# Reading an antibody interface with Csx16, swap by swap

How does an antibody grip a surface where aromatic rings, charged side chains and bare backbone lie side by side? Rings favor shelter from water, while charges and backbone groups give up their water at a cost unless they find a new partner. This site on Csx16, a CRISPR-associated protein from Piscirickettsiaceae, poses both problems at once.

The target sequence is: MSTLLVTRHVGTIDWLERQGFRVEKVLQHLDIDSVLTGDKVVGNLPIQLAAEVCEKGGRYFHLEVAVPFEYRGKELSAELLDEFNAQISEFKITRVVDGA

The starting binder is an antibody Fv: VH: EVQLQESGPGLAKPSQTLSLTCSVTGSLTSSSILNWIRKFPGNKLEYMGYINYYDFTFYNPSLKSQISITRDTSKNHYYLQLNSVTTEDTATYYCARSVTRTGVFDVWGTGTTVTVSS VL: DIVLTQSPASLPVSLGQRATISCRASKSLLISSKNYLHWYQQKPGQPPKPLIYLASNLESGVPARFSGSGSGTDFTLNIHPVEEEDAATYYCQHSYDYPYTFGGGTKLEIK

Computed backbone of the complex, before any changes:
Amino acid sequence: MSTLLVTRHVGTIDWLERQGFRVEKVLQHLDIDSVLTGDKVVGNLPIQLAAEVCEKGGRYFHLEVAVPFEYRGKELSAELLDEFNAQISEFKITRVVDGA
Amino acid sequence: EVQLQESGPGLAKPSQTLSLTCSVTGSLTSSSILNWIRKFPGNKLEYMGYINYYDFTFYNPSLKSQISITRDTSKNHYYLQLNSVTTEDTATYYCARSVTRTGVFDVWGTGTTVTVSS
Amino acid sequence: DIVLTQSPASLPVSLGQRATISCRASKSLLISSKNYLHWYQQKPGQPPKPLIYLASNLESGVPARFSGSGSGTDFTLNIHPVEEEDAATYYCQHSYDYPYTFGGGTKLEIK
Repeated sequence: MSTLLVTRHVGTIDWLERQGFRVEKVLQHLDIDSVLTGDKVVGNLPIQLAAEVCEKGGRYFHLEVAVPFEYRGKELSAELLDEFNAQISEFKITRVVDGA
Repeated sequence: EVQLQESGPGLAKPSQTLSLTCSVTGSLTSSSILNWIRKFPGNKLEYMGYINYYDFTFYNPSLKSQISITRDTSKNHYYLQLNSVTTEDTATYYCARSVTRTGVFDVWGTGTTVTVSS
Repeated sequence: DIVLTQSPASLPVSLGQRATISCRASKSLLISSKNYLHWYQQKPGQPPKPLIYLASNLESGVPARFSGSGSGTDFTLNIHPVEEEDAATYYCQHSYDYPYTFGGGTKLEIK
């Protein structure tokens, strides 16, 4: 059981630890085959990939933040994430299946 | 509005498992963390660990993997378990809410004293 | 672990005078313009009460005679004028990273 952070922003680790998330691995891209039941995945995954995390018995946590235009593409510190009112929410994402 | 209250056995013997409960009145939010802190007879405070809104935990390495923090959301109760206690675990135990943006403990329980002796 | 060293351990002071309590950290507590150090008051039989957060911000309901200052590794709690109800033990605490730690405490006594 591991906590995986999927991000391209190296500055989010400090912010997440203040929220009480103990990040064990930091990845730029998630290898879905490496996700185990009970794993906790934090990031901004495409919805299909987040659904696959949930299908494998993982828990998905989405980092929500409205980044102002002048900061687009820039590194975000923990202080900036607080200023932008960043939030973490857990989602249970399920693909609707035909005839289920 | 949020109130915290610890309860525990008062007395324990060496090698026993110490079990404490923090009862919460009101609601903790996802921007809060529930922490355990203890105060030794010499007035030193030790941070023990936390459990957050999503059940992530942290345990102070100084506690040698003796510690477990859990909760029961249906009862709004938080639990501290400390295994294989010694007389050095004699302390007043507090639960406290911390504010995630600052890390300050803004709400404390009243504390429960545990004496570990033969 | 970050060590917080408080001085003095015991502080006798006369009513109406200034009390000055020091907290020194073993590493800088400054991150992006904020100092992650907090001050608490604890009276016998009571839990700690937050006084000051982020080095210098008064908690709601705390009298203006309490103030905090300092940055990086050196922090100060000032009480002026000292009143009878200020007899207590004072602690600093950092939230720079986990585990959080506390200073050893300063016992303020009214003479």

Every structure here, and every verdict on whether binding rises, falls or holds, is computed rather than measured. Each step compares one swap with the template, meaning the best design so far. Binder residues carry a VH or VL label, and numbering runs sequentially along each chain instead of following an antibody scheme.

## Step 1: VH Y50F

Q: VH Tyr50, in CDR-H2, rests on target Gly20 and hydrogen-bonds to its backbone. Is Y50F, which removes the hydroxyl, affinity-enhancing, affinity-reducing or affinity-neutral?

A: Affinity-reducing, by prediction. The ring still covers Gly20, but the hydrogen bond is gone. Elsewhere, target Arg18 trades its bond to VL Tyr36 for one to the VL Ser95 backbone. The missing hydroxyl probably explains part of the loss.

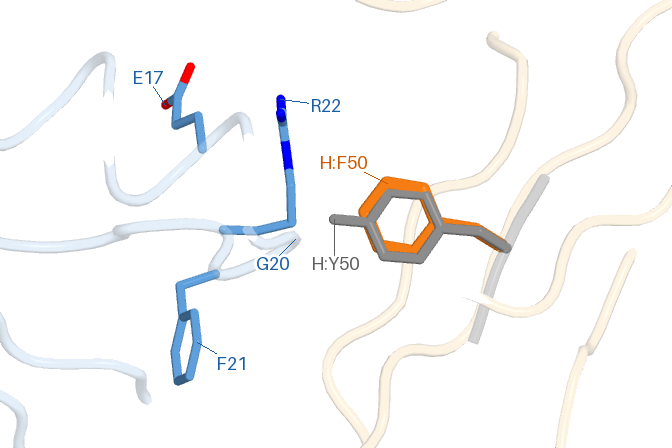
VH Y50F near target Glu17, Gly20, Phe21 and Arg22, with the old side chain in gray, the new one in orange and target residues in blue. In every panel, a dashed line is a polar contact in that particular model; the description keeps to bonds found in a majority of the models.

## Step 2: VH Y50R

Q: Y50R puts a long, positive side chain where VH Tyr50 meets target Gly20. Is this variant a gain, a loss or neutral for binding?

A: A predicted loss. Arginine keeps both the packing and the backbone hydrogen bond, and VH Ile33 now touches Gly20 too. The contacts alone don't explain the result, though pinning down a flexible, charged chain may cost more than seating a ring.

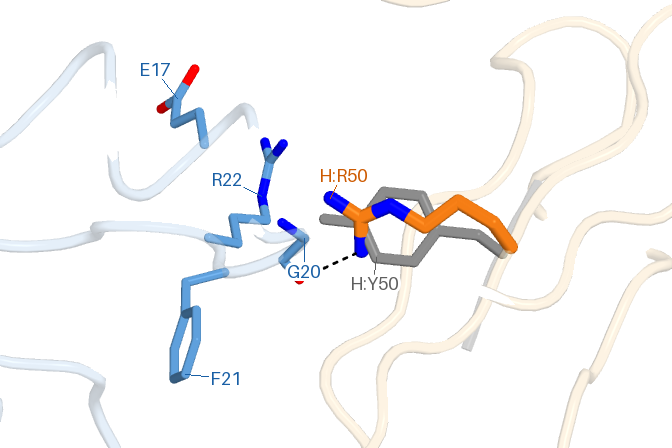
VH Y50R beside target Glu17, Gly20, Phe21 and Arg22.

## Step 3: VH F58M

Q: VH Phe58, also in CDR-H2, lies against target Arg22. Which direction does binding move with F58M?

A: Downward, in the model. Methionine finds no lasting contact with the target. An aromatic face is a good partner for arginine, and a flexible hydrophobic chain seems a poor stand-in.

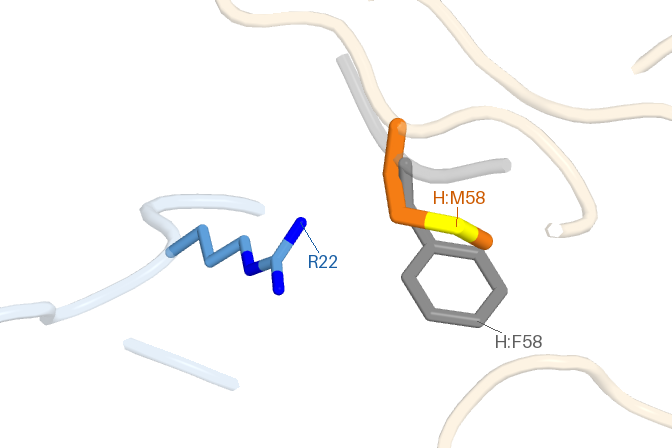
VH F58M beside target Arg22.

## Step 4: VH F58Q

Q: F58Q offers target Arg22 a polar amide in place of the VH Phe58 ring. Keep or toss, binding-wise?

A: Toss; predicted binding worsens. Glutamine still leans on Arg22 but makes no hydrogen bond to it, so it likely gives up the ring's broad surface for nothing in return.

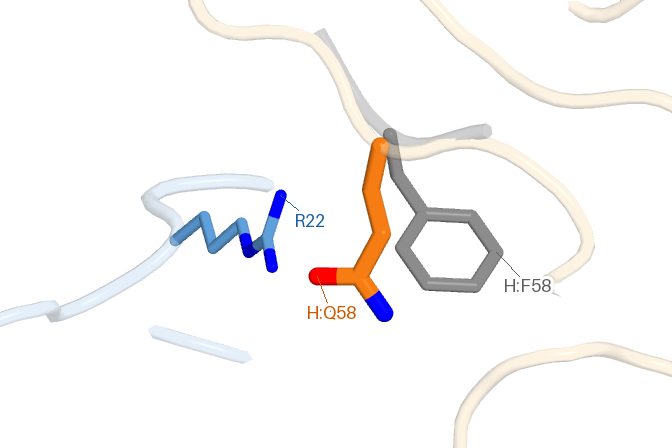
VH F58Q next to target Arg22.

## Step 5: VH F56Y

Q: VH Phe56, in CDR-H2, nestles among target Thr3, Phe21, Lys40 and Phe61. Does F56Y, which adds a hydroxyl, enhance, reduce or preserve affinity?

A: It sharply reduces predicted affinity. The antibody can no longer be placed reliably on the target, so there are no new contacts to read. The pocket may lack either the room or a polar partner for the hydroxyl.

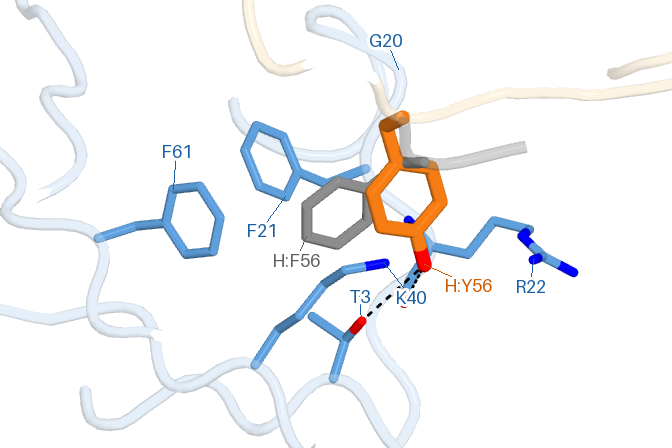
VH F56Y among target Thr3, Phe21, Lys40 and Phe61.

## Step 6: VH Y50D

Q: Y50D replaces VH Tyr50, which covers and bonds to target Gly20, with a short acid. Gain, loss or neutral?

A: A computed loss. VH Asp50 has no stable hold on the target, although VL Tyr36 picks up a hydrogen bond to target Glu79. Taken with phenylalanine and arginine, this suggests the position needs tyrosine's combination of a rigid ring and a hydrogen-bonding tip.

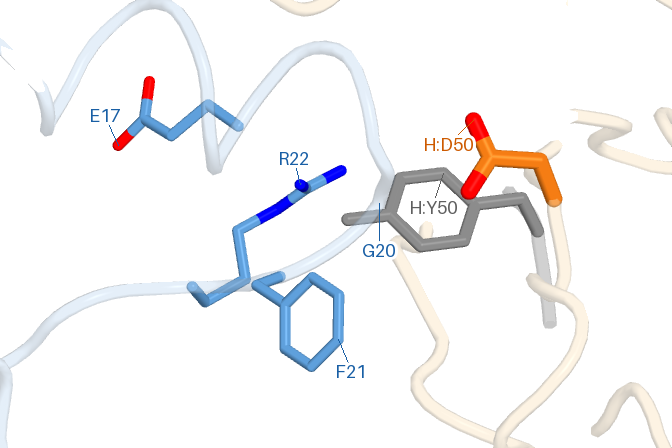
VH Y50D with target Glu17, Gly20, Phe21 and Arg22.

## Step 7: VH Y54D

Q: VH Tyr54, in CDR-H2, presses against target Phe21, Phe61 and Glu90 and hydrogen-bonds to the backbone of target Ile88. Which way does binding go with Y54D?

A: Steeply downward, the prediction says, and no trustworthy bound arrangement emerges. Aspartate removes a ring from an aromatic cluster and would bring negative charge near Glu90. Either could be responsible.

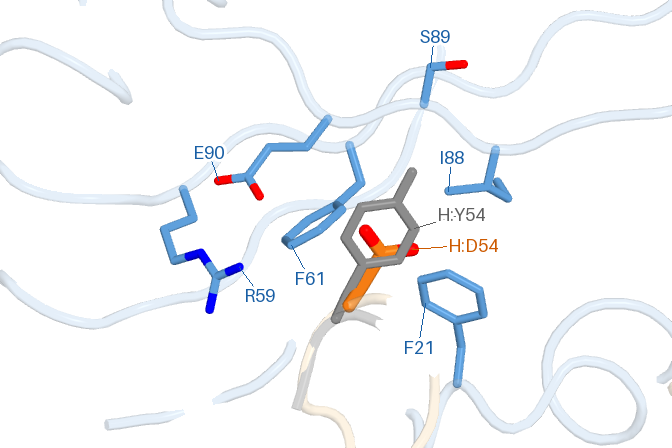
VH Y54D facing target Phe21, Phe61, Ile88 and Glu90.

## Step 8: VH S31D

Q: VH Ser31, in CDR-H1, makes no persistent contact with the target. S31D gives it a negative charge. Keep or toss?

A: Keep; predicted binding improves, and S31D enters the template. VH Asp31 has no lasting target contact either, but CDR-H2 gains some. VH Tyr50 bonds to the backbone of target Arg22, VH Asp55 forms a salt bridge with target Arg59, and VH Phe56 reaches target Val42. Meanwhile VL Tyr36 loses its bond to target Arg18. The benefit looks indirect, perhaps through loop positioning or longer-range electrostatics.

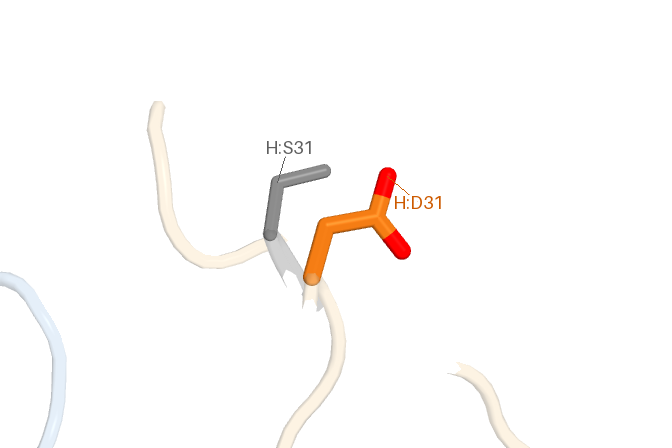
VH S31D, with no target residue near enough to draw.

## Step 9: VH Y54F

Q: VH Tyr54 now touches target Phe21, Phe61, Ser89 and Glu90, while its backbone bonds to target Arg59. Is Y54F affinity-enhancing, affinity-reducing or affinity-neutral?

A: Affinity-reducing, as modelled. The ring packs much as before, exchanging Ser89 for target Ile88, and the backbone bond survives. However, the contacts that arrived in step 8 disappear, even as VH Asn52 and VH Thr100 gain bonds to target Gln19, and VH Arg101 to target Asn85. The hydroxyl may help set how the whole loop sits.

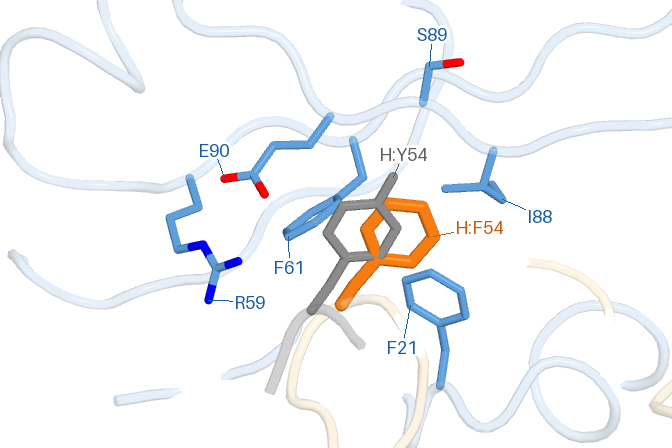
VH Y54F facing target Phe21, Arg59, Phe61, Ile88, Ser89 and Glu90.

## Step 10: VH F56V

Q: VH Phe56 sits against target Thr3, Phe21, Lys40, Val42 and Phe61. F56V keeps it hydrophobic but makes it smaller. Gain, loss or neutral?

A: A large predicted loss, with no dependable structure for the complex. Valine is probably too short to span the pocket. Together with F56Y, this suggests that shape matters as well as nonpolar character.

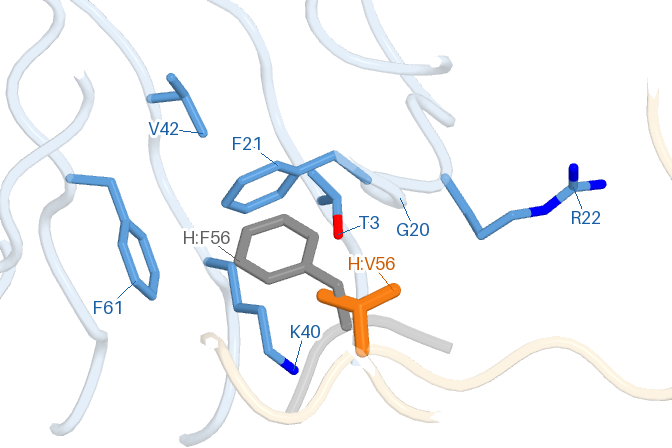
VH F56V among target Thr3, Phe21, Lys40, Val42 and Phe61.

## Step 11: VH F58N

Q: The VH Phe58 ring still rests on target Arg22. Where does binding move with F58N?

A: Nowhere much; the prediction stays about flat, and the template keeps phenylalanine. Asparagine both touches Arg22 and hydrogen-bonds to it. That bond, which methionine and glutamine lack on the earlier template, may make up for the ring.

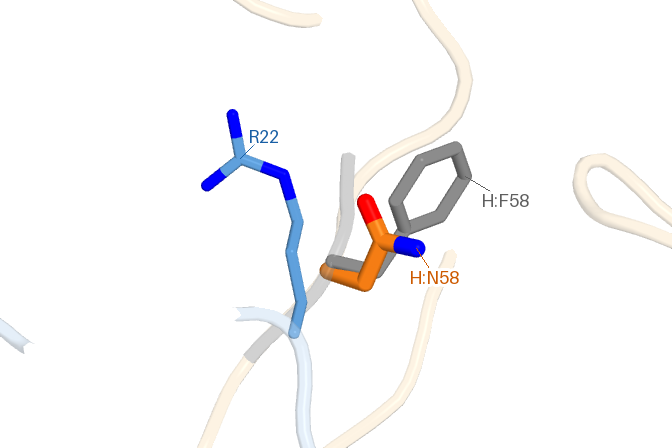
VH F58N alongside target Arg22.

## Step 12: VL Y96E

Q: VL Tyr96, in CDR-L3, only grazes target Arg18. Y96E puts an acid in its place. Keep or toss?

A: Toss; modelled binding weakens. Glutamate stays just as marginal a neighbor of Arg18, and no salt bridge forms. The contacts leave the loss unexplained, though the ring may help support the binder's own loops.

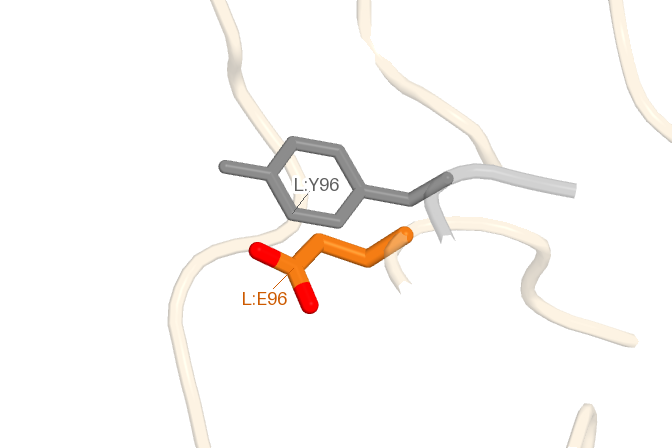
VL Y96E, with no target residue within drawing range.

## Step 13: VH F56Y

Q: With VH Asp31 in the template, VH Phe56 touches target Val42 as well as Thr3, Phe21, Lys40 and Phe61. In this setting, does F56Y enhance, reduce or preserve affinity?

A: It greatly reduces computed affinity, and again the binding geometry is left uncertain. The same result on both templates points to a pocket that tolerates the hydroxyl poorly.

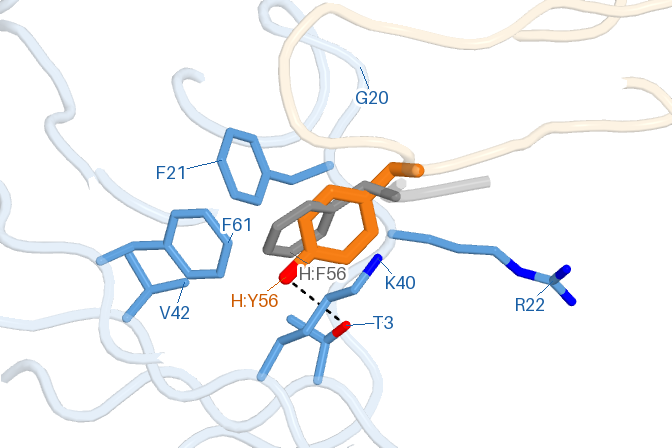
VH F56Y with target Thr3, Phe21, Lys40, Val42 and Phe61.

## Step 14: VH T100Q

Q: In the current template, VH Thr100 of CDR-H3 just brushes target Arg18 and Gln19. Is T100Q a gain, a loss or neutral?

A: A predicted gain, so T100Q joins S31D in the template. VH Gln100 settles against Gln19. The longer side chain probably closes a gap that threonine leaves, while staying polar enough for its surroundings.

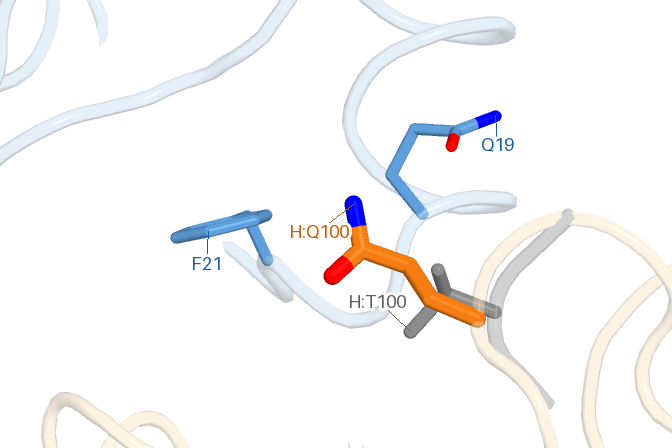
VH T100Q near target Gln19 and Phe21.

## Step 15: VL I31F

Q: VL Ile31, in CDR-L1, leans on target Arg18. Which direction does binding take with I31F?

A: Upward, by prediction, and the swap is carried forward. VL Phe31 keeps Arg18 and extends to target Ala78, Glu79 and Asp82. Next door, VL Ser32 now touches and hydrogen-bonds to Asp82, and the VL Tyr96 backbone bonds to Arg18. The larger ring appears to bridge two helical stretches of the target and seat VL more closely.

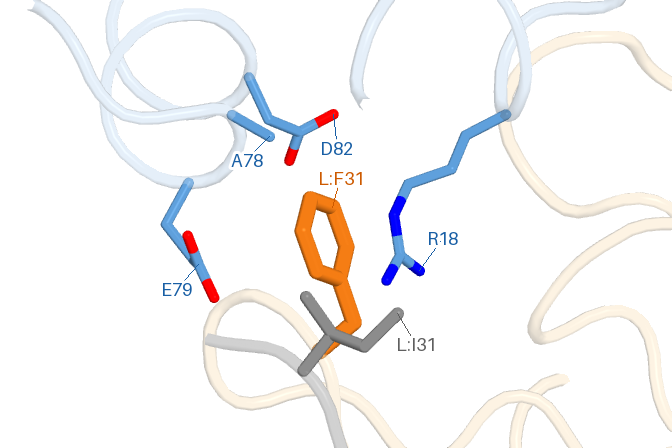
VL I31F against target Arg18, Ala78, Glu79 and Asp82.

## Step 16: VL S95A

Q: VL Ser95, in CDR-L3, has no regular partner on the target. S95A removes its hydroxyl. Keep or toss?

A: Either; expected binding is about the same, and serine stays in the template. Alanine doesn't engage the target any more than serine does, so the hydroxyl seems dispensable.

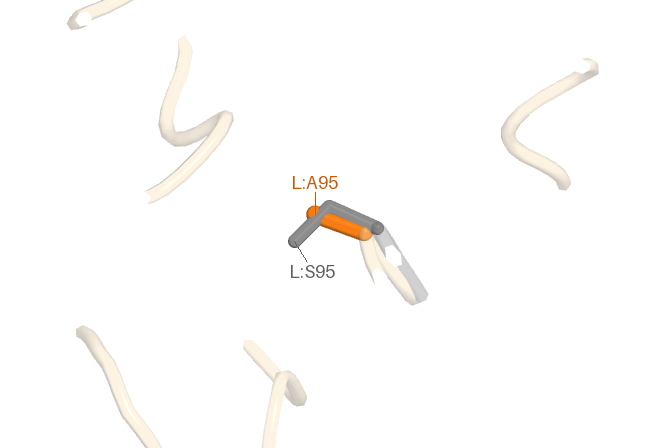
VL S95A, with no target residue close enough to show.

## Step 17: VL Y96H

Q: VL Tyr96 now lies against target Arg18 and hydrogen-bonds to it through both backbone and side chain. Is Y96H affinity-enhancing, affinity-reducing or affinity-neutral?

A: Roughly affinity-neutral in the model, so the template is unchanged. Histidine retains only the backbone bond, which suggests that tyrosine's side-chain contacts add little.

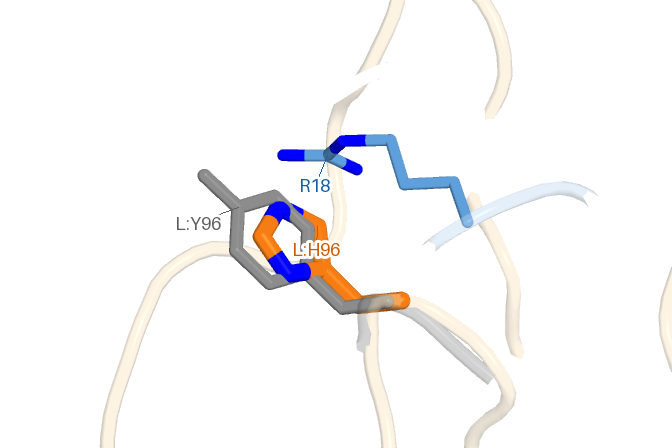
VL Y96H beside target Arg18.

## Step 18: VL Y96W

Q: Y96W sets a larger ring where VL Tyr96 touches and bonds to target Arg18. Gain, loss or neutral?

A: Neutral, as computed, and tyrosine stays. Tryptophan keeps the backbone bond and the packing, but not the side-chain bond. Aromatic rings seem interchangeable here, although the loss with glutamate on an earlier template warns that not every residue will do.

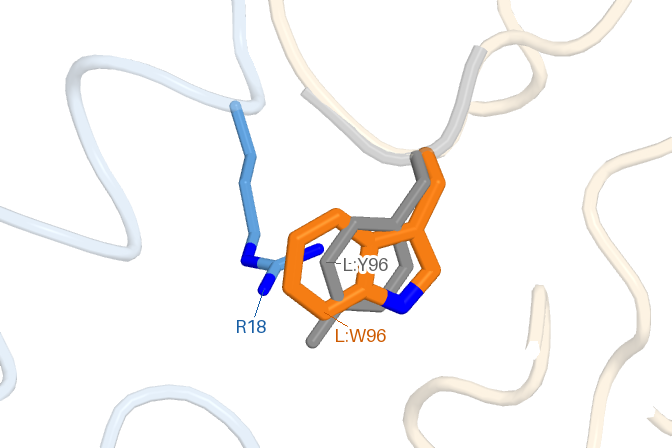
VL Y96W next to target Arg18.

## The resulting design

The best design is the template from step 15, carrying VH S31D, VH T100Q and VL I31F. It is predicted to bind far better than the start, and its interface is modelled with confidence.

Its sequence is: VH: EVQLQESGPGLAKPSQTLSLTCSVTGSLTSDSILNWIRKFPGNKLEYMGYINYYDFTFYNPSLKSQISITRDTSKNHYYLQLNSVTTEDTATYYCARSVQRTGVFDVWGTGTTVTVSS VL: DIVLTQSPASLPVSLGQRATISCRASKSLLFSSKNYLHWYQQKPGQPPKPLIYLASNLESGVPARFSGSGSGTDFTLNIHPVEEEDAATYYCQHSYDYPYTFGGGTKLEIK

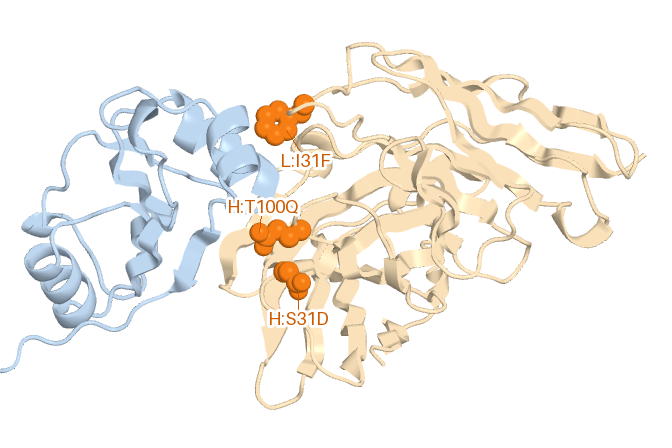
The whole final complex, with the target pale blue, the binder pale orange and side chains that differ from the start as orange spheres.

## What Csx16 wants from a binder

Above all, the predictions favor a well-fitted aromatic pair in CDR-H2 over target Phe21 and Phe61: phenylalanine at VH 56 and tyrosine at VH 54. Beside them, VH Tyr50 supplies a ring and a hydroxyl for the target backbone from Gly20 to Arg22. VH 58 meets the Arg22 side chain about equally well with phenylalanine or a hydrogen-bonding asparagine.

Around that core, the predictions favor more reach, with glutamine at VH 100 against target Gln19 and phenylalanine at VL 31 spanning the helices. Complementary charges line the modelled interface: VH Asp55 pairs with target Arg59, and VH Arg101 and VL Lys34 with target Asp82. Aspartate at VH 31 seems to help indirectly, while VL 96 accepts tyrosine, histidine or tryptophan.

The swaps to avoid most, by prediction, are shrinking VH Phe56, adding a hydroxyl to it, and turning VH Tyr54 into an acid. Smaller losses follow from replacing VH Tyr50, removing the VH Tyr54 hydroxyl, using methionine or glutamine at VH 58, or placing glutamate at VL 96, even with a target arginine nearby.